# A nanobody against a MaoC-like domain: the interface in review

## The starting design

The starting design was a 118-residue nanobody set against a MaoC-like domain-containing protein from Chloroflexota. All structures and binding outcomes here came from computation, and none was measured. Residues are numbered sequentially along each chain, not by an antibody scheme.

Target: MAEINVNDKLPTVTKHITQEKIELFEDCGILDRQNIHNNPDIARERLKFDFPIASGRMSVTYASEIIRQFVGADAFSHSGTVNLKFLKPVIQGDTVNVSGSVSSTENVTGGTLVTMNIECENQNGEKTAIGQGTAVIK

Starting nanobody: QVQLVESGGGLVQAGGSLRLSCAASGSIDDVDWEGWYRQAPGKERELVAAIYIGSGYTYYADSVKGRFTISRDNAKNTVYLQMNSLKPEDTAVYYCAAFDESLGEYYWGQGTQVTVSS

The predicted pose of the binder on its target:
């Protein structure tokens, strides 16, 4: 088993945000809105922007992707968390670059708790979201 | 749960100014941005301006750019909309909104009427 250390880098992903991806995610997100019965007010409010913006939950999905790659799907599925604070909108045409690093490790019941800093940046190097992910590995 | 209370609406002559305030309380740590929507009679609700709490980044609808300014007092958890050079077309009920991006959840105030007379 490879040892995980503070400052270890997570894999990165880069996503190009197209209108098709935004619309596809919103269709899937209707079912993923905790079954709030596809709240139509939320969908209608998004259509009032001058131009499409991507859901922040797309960035959560991308953060989850790099954490899962790093800690393994099993560890992430059983214990993984992601918590992001959103700083700027992501719009059609943007690129979202997602990266991270290990900020701490701690022995806990059931294994090692790994805490990872996560950043999302647009094509201009501006942060669109920041936060942390966690997982327990054995 | 976030509660939003608007104030500052009223009647004003064209060319005049108003300042709207929106005080937020409750679980505001989960909110990513706040903003103002408006709804005129017979029209759909539209986003006017927004501010991202963590960065101070601001967005404005084209119809209000250069006339309206959104700002936030982080210590008071209060967002303001300074509306200058008001036009009759700005007549609407203005709603404060807060948005949790991770959950896709909106929180709404009760609205405040702004009326701009010619």
């Amino acid at each position: 088993m490879a040892e995980i250390n503070v400052n270890d880098k997570l894999p990165t992903v880069t996503k190009h945000i197209t209108q098709e991806k935004i619309e596809l995610f919103e269709d899937c997100g209707i079912l993923d809105r905790q079954n709030i019965h596809n709240n139509p007010d939320i969908a209608r409010e998004r259509l009032k922007f001058d131009f499409p913006i991507a859901s922040g939950r797309m960035s959560v999905t991308y953060a989850s992707e790099i954490i899962r790659q790093f800690v393994g799907a099993d560890a992430f599925s059983h214990s993984g968390t992601v918590n992001l604070k959103f700083l700027k909108p992501v719009i059609q045409g943007d690129t979202v670059n997602v990266s991270g690093s290990v900020s701490s490790t701690e022995n806990v019941t059931g294994g090692t708790l790994v805490t990872m800093n996560i950043e999302c940046e647009n094509q201009n190097g501006e942060k669109t979201a920041i936060g942390q992910g966690t997982a327990v590995i054995k | 749960q976030v509660q939003l209370v608007e104030s500052g609406g009223g009647l004003v002559q064209a060319g005049g100014s108003l300042r709207l305030s929106c005080a937020a309380s409750g679980s505001i740590d989960d909110v990513d941005w706040e903003g103002w929507y408006r709804q005129a009679p017979g029209k759909e609700r539209e986003l006017v301006a927004a501010i991202y709490i963590g960065s101070g980044y601001t967005y404005y609808a084209d119809s209000v750019k250069g006339r309206f300014t959104i700002s936030r007092d982080n210590a008071k958890n209060t967002v303001y909309l300074q509306m200058n050079s008001l036009k009759p077309e700005d007549t609407a009920v203005y709603y404060c909104a807060a948005f949790d991006e991770s959950l896709g959840e909106y929180y709404w105030g009760q609205g405040t009427q702004v009326t701009v007379s010619s």

The binder sat mainly on a target strand and the loop after it. In CDR2, Tyr52 lay against the target's Phe86 through Pro89, Tyr57 covered Lys88 and Pro89, and Ser55 hydrogen-bonded to the Leu87 backbone. Asp32 in CDR1 bonded to the target's Phe86 backbone, and Glu101 in CDR3 to its Gly56 backbone.

At another target loop, the binder's Trp33 rested on Phe49 and its Tyr106 on Glu45. Binder Tyr59 hydrogen-bonded to target Asp50, which also lay near the like-charged binder Asp62.

## CDR2 and CDR3 on the strand and loop

The first step put aspartate in place of the binder's Tyr57 and arginine in place of Leu103. With these adopted, the binder was predicted to hold the target more loosely. Position 57 traded packing on the target's Lys88 and Pro89 for a salt bridge to Lys88, while position 103 still only grazed target Arg57. The pose shifted and binder Glu101 lost its backbone partner, so the cost could not be assigned to either substitution.

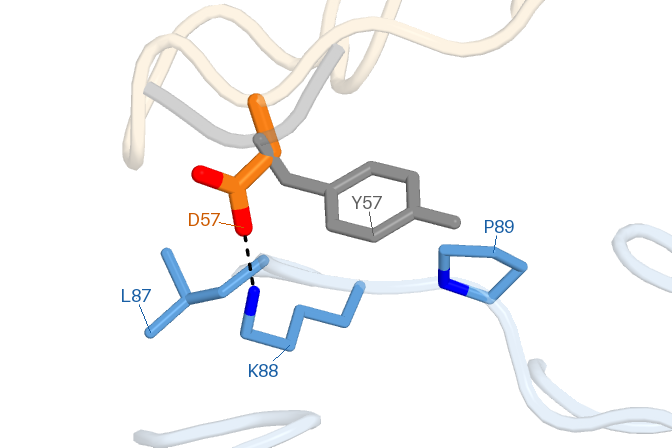
Aspartate in place of Tyr57 near target Leu87, Lys88 and Pro89, with the old side chain gray, the new one orange and target residues blue. Here and below, any dashes link polar atoms that lie close in one sampled model; the description keeps to bonds found in a majority of the models.

Carrying arginine in place of Tyr52 and valine in place of Leu103, the binder formed a far weaker predicted interaction than the starting design. No reliable placement emerged. Removing the ring that spanned target Phe86 to Pro89, and putting a positive charge near Lys88, seemed the likelier cause, since Leu103 had contributed little contact.

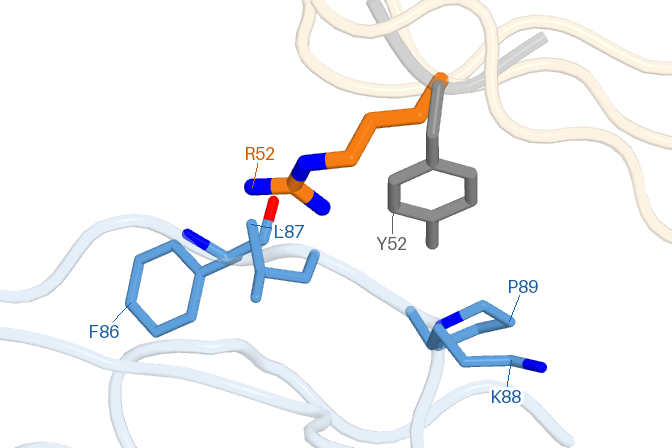
Arginine in place of Tyr52, with target Phe86 through Pro89.

The next step placed glutamine at Ser102, arginine at Leu103 and isoleucine at Glu105, and predicted binding improved. Ser102 had only brushed the target. In a shifted pose, the longer Gln102 packed against target Val60 and hydrogen-bonded to the backbone of Val82 and Leu84, a good use of an amide beside a strand. Arg103 and Ile105 made no lasting contact, which suggested the glutamine mattered most without isolating it. All three substitutions were carried forward.

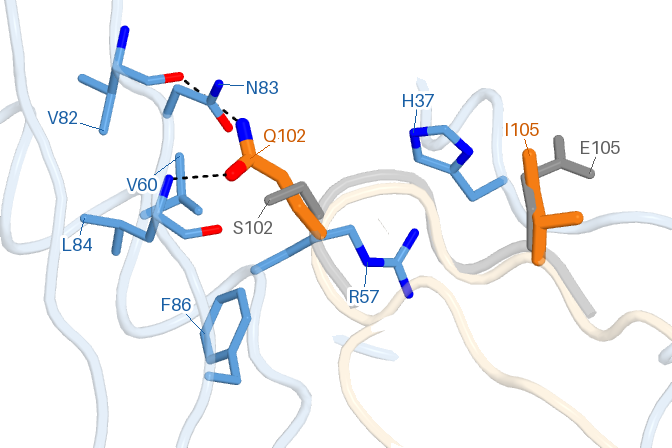
Glutamine in place of Ser102 and isoleucine in place of Glu105, with target His37, Val60, Val82 and Leu84.

Following alanine in place of Asp32 and aspartate in place of Tyr52, the target was expected to be bound far worse than by the best design so far. The binder found no dependable pose. Both original residues had rested on target Phe86, and the variant gave up Asp32's bond to that backbone along with the tyrosine's broad surface.

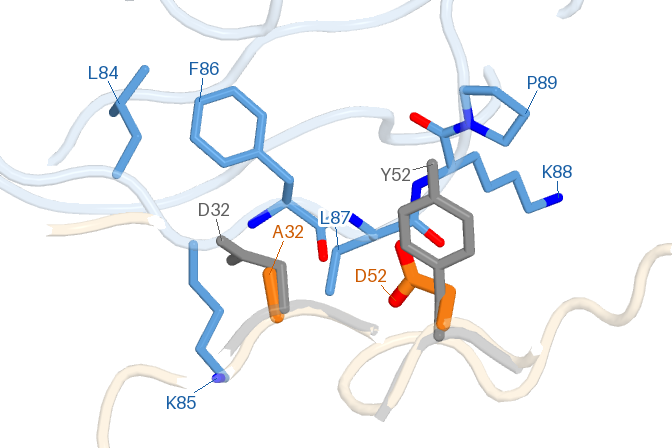
Aspartate in place of Tyr52 and alanine in place of Asp32, laid onto the earlier design's pose beside target Lys85 through Pro89.

Leucine in place of Tyr52, threonine in place of Ser55 and arginine in place of Tyr57 amounted to a large downgrade in modelled binding. Again the placement was uncertain. These binder positions had jointly held the target's Leu87 to Pro89 loop, and a hydrophobic leucine at 52 did not preserve the fit in this combination.

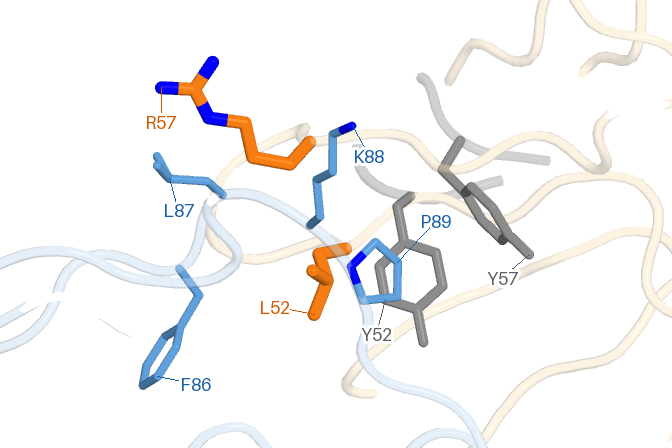
Leucine in place of Tyr52 and arginine in place of Tyr57, with target Phe86 through Pro89.

Isoleucine in place of Val31, lysine in place of Arg103 and asparagine in place of Tyr106 were together predicted to be neutral. Val31 had only skimmed target Lys85, and the other two had no stable partner in this design. Lys103 and Asn106 came lightly against target Arg57 and Asn35. As the pose moved, binder Gln102 gained contacts while Asp29 lost its bond to target Lys85. The variant was not kept.

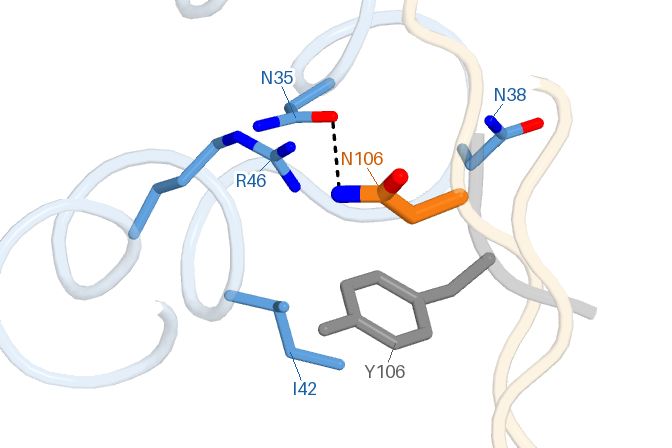
Asparagine in place of Tyr106, with target Asn35, Asn38, Ile42 and Arg46.

## CDR1 and CDR2 from Lys85 to Pro89

Once leucine stood in place of Ala50 and isoleucine in place of Gly54, the binder was computed to bind more tightly. Glycine had scarcely reached target Leu87, whereas Ile54 packed on both Leu87 and Lys85, plausibly covering exposed hydrocarbon. Leu50 made slight contact with target Phe49. Binder Asp30 gained a salt bridge to Lys85, although Glu101 lost its bond to target Gly56. Both substitutions joined the best design so far.

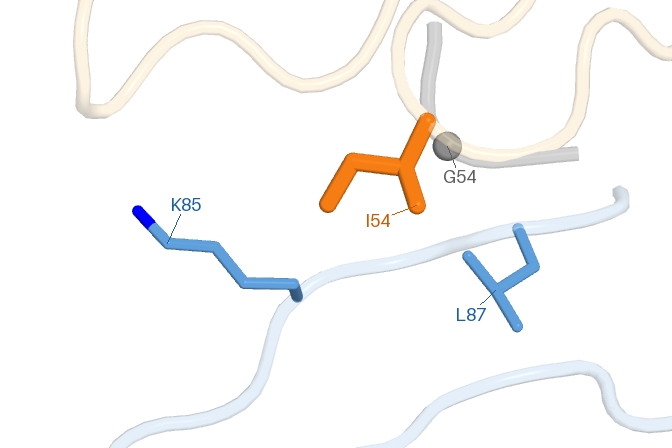
Isoleucine in place of Gly54, with target Lys85 and Leu87.

With leucine in place of Ile53 and valine in place of Tyr57, the predicted interaction roughly matched that of the best design so far. Binder position 53 stayed off the target, and Val57 kept target Lys88 but not Pro89. The pose shifted, bringing the framework's Tyr37 and Arg45 onto target Phe49, which may have offset the loss. Neither substitution was retained.

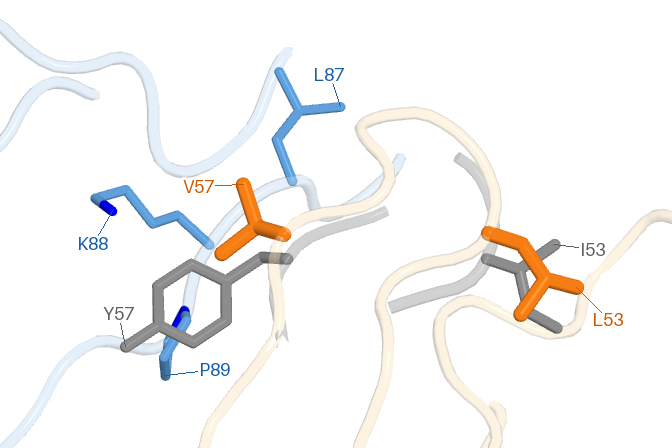
Valine in place of Tyr57 and leucine in place of Ile53, with target Leu87, Lys88 and Pro89.

After histidine in place of Leu50 and glutamine in place of Tyr57, modelled binding was reduced. His50 sat more fully on target Phe49, and Gln57 exchanged ring packing for a hydrogen bond to target Lys88. Binder Asp62 lost its backbone bond to target Asp50, while Glu101 regained its bond to Gly56. The new contacts apparently did not repay those surrendered.

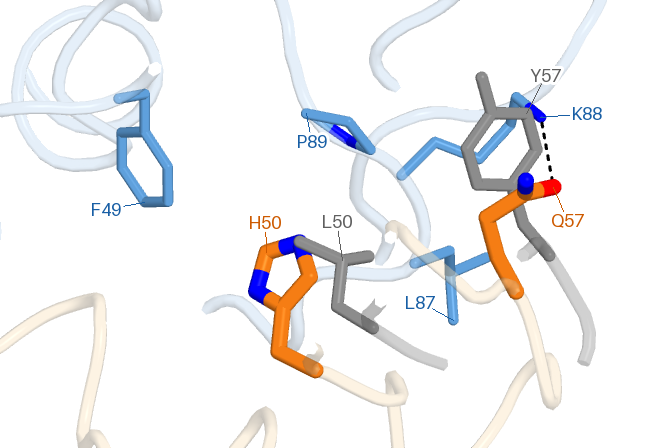
Glutamine in place of Tyr57 and histidine in place of Leu50, with target Phe49, Lys88 and Pro89.

Following valine in place of Asp29 and tyrosine in place of Asp30, the target was predicted to be bound about as well as before. A backbone hydrogen bond and the salt bridge to target Lys85 disappeared, but Tyr30 packed against that lysine instead. The charge pair therefore looked replaceable, though the variant was not adopted.

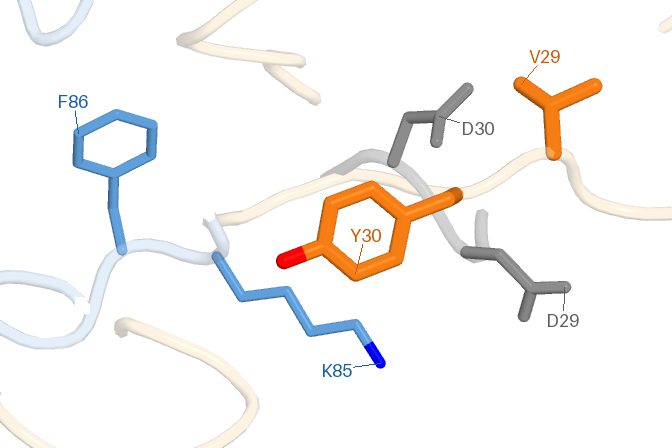
Tyrosine in place of Asp30 and valine in place of Asp29, with target Lys85 and Phe86.

Aspartate in place of Tyr57, now with valine in place of Phe99, counted as neutral for computed binding and was set aside. Asp57 again paired with target Lys88, binder Tyr59 took up Pro89, and position 99 remained out of contact. Given the earlier loss with Asp57, its effect seemed to depend on the rest of the design.

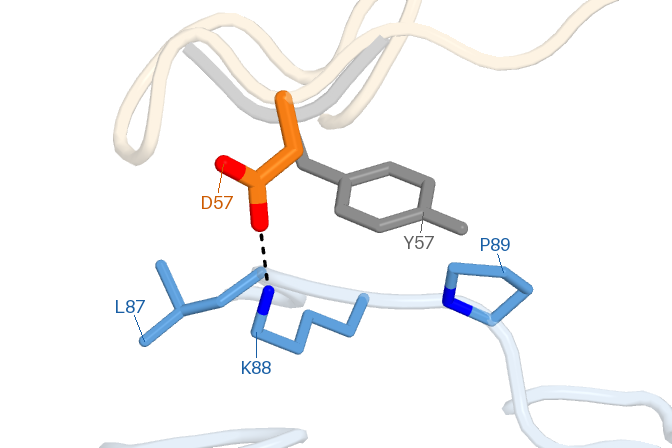
Aspartate in place of Tyr57, with target Leu87, Lys88 and Pro89.

Valine in place of Ile54 with glycine in place of Tyr57 was predicted to be highly detrimental. Val54 still packed on target Lys85 and Leu87, but Gly57 hardly reached the loop. The pose shifted, and binder Asp32 replaced Asp30 as Lys85's charged partner. Having no side chain at 57, and a more flexible CDR2, was the more plausible problem.

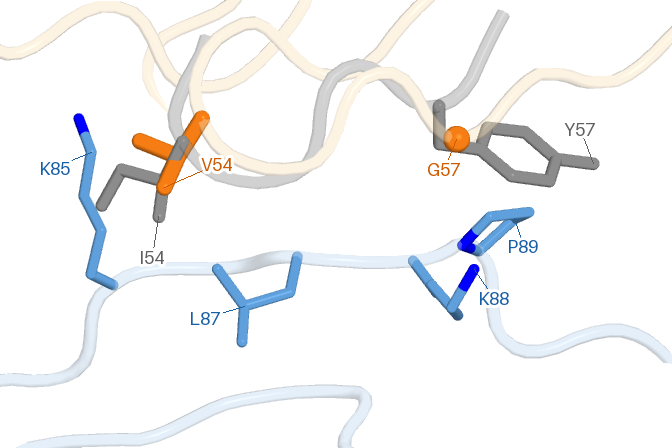
Valine in place of Ile54 and glycine in place of Tyr57, with target Lys85, Leu87, Lys88 and Pro89.

## The Leu47 to Asp50 loop and neighboring contacts

With asparagine in place of Asp30 and isoleucine in place of Tyr106, the binder was expected to bind about as before. Asn30 gave up the salt bridge to target Lys85. Tyr106 had by now settled on target Leu47, and isoleucine met it only lightly, but binder Phe99 moved onto that leucine, perhaps compensating. The best design so far stood.

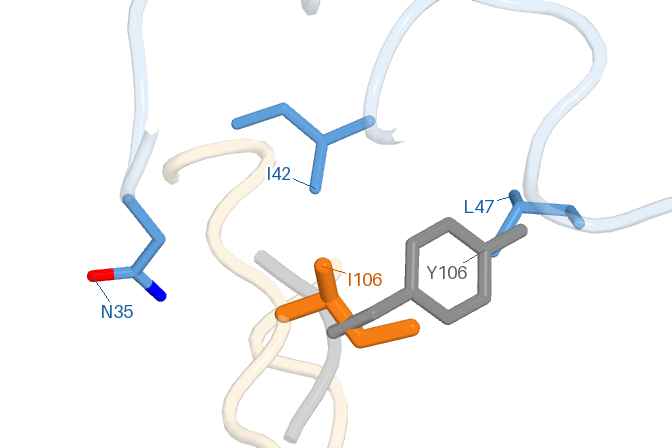
Isoleucine in place of Tyr106, with target Asn35, Ile42 and Leu47.

Carrying alanine in place of Leu50, phenylalanine in place of Tyr52 and valine in place of Tyr57, the binder had a much weaker predicted interaction. Phe52 kept the tyrosine's packing partners, while Ala50 left target Phe49 and Val57 left Pro89. The pose shifted, and binder Gln102 came off target Val60. Similar losses had been tolerated in the earlier Val57 variant, so the contacts did not explain the size of this drop.

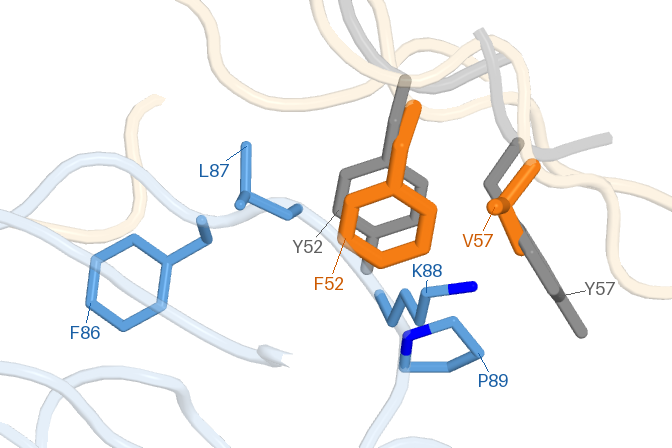
Phenylalanine in place of Tyr52 and valine in place of Tyr57, with target Phe86 through Pro89.

After leucine in place of Tyr59 and tryptophan in place of Tyr106, predicted binding fell sharply. The complex could not be placed with any certainty. Leucine could not reproduce Tyr59's hydrogen bonds to the side chain and backbone of target Asp50. Tryptophan may also have been too bulky near target Leu47, where the smaller isoleucine had been tolerated.

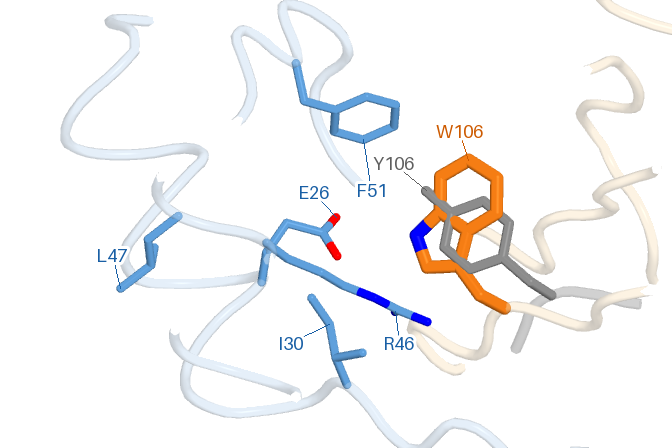
Tryptophan in place of Tyr106, with target Arg46, Leu47 and Phe51.

Following phenylalanine in place of both Tyr59 and Gln102, the target was expected to be bound worse than by the best design so far. Without its hydroxyl, binder position 59 no longer engaged the target. Phe102 packed on target Val60 and Phe86 but lost the bonds to the Val82 and Leu84 backbone, and the pose moved. Added hydrophobic surface apparently could not replace these polar anchors.

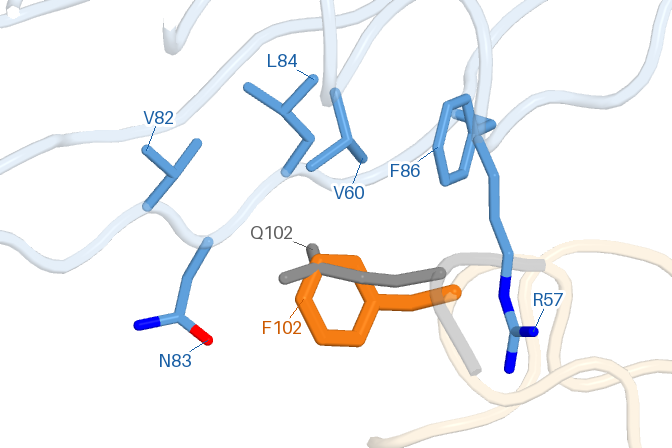
Phenylalanine in place of Gln102, with target Val60, Val82, Leu84 and Phe86.

## What this target wants

The best design overall carried Leu50, Ile54, Gln102, Arg103 and Ile105. It was predicted to bind far better than the start, with a confidently modelled interface in which Ile105 now rested on target His37.

Final nanobody: QVQLVESGGGLVQAGGSLRLSCAASGSIDDVDWEGWYRQAPGKERELVALIYIISGYTYYADSVKGRFTISRDNAKNTVYLQMNSLKPEDTAVYYCAAFDEQRGIYYWGQGTQVTVSS

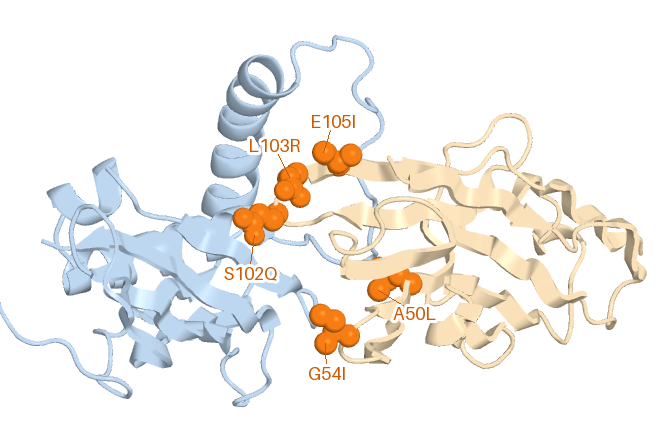
The whole final complex, with the target pale blue, the binder pale orange and side chains differing from the start as orange spheres.

The predictions favored a binder that covered the target from Val82 to Pro89 and also held Asp50. That meant tyrosine at binder position 52 over Phe86 to Pro89, and a branched hydrophobe at 54, preferably isoleucine, against Lys85 and Leu87. Tyrosine was the safest choice at 57, although valine and aspartate were tolerated in some combinations. The favored polar anchors were Gln102, Asp32 and Ser55 on the target's backbone, and Tyr59 on its Asp50. Binder positions 29 to 31, 53, 99 and 103 appeared more forgiving.

The predictions argued against replacing Tyr52, reducing position 57 to glycine, or trading the hydrogen-bonding groups at 59 and 102 for hydrophobic ones. Polar pairing with target Lys88 brought no predicted gain over packing on it. Because every step combined substitutions, these preferences for individual positions remain inferences.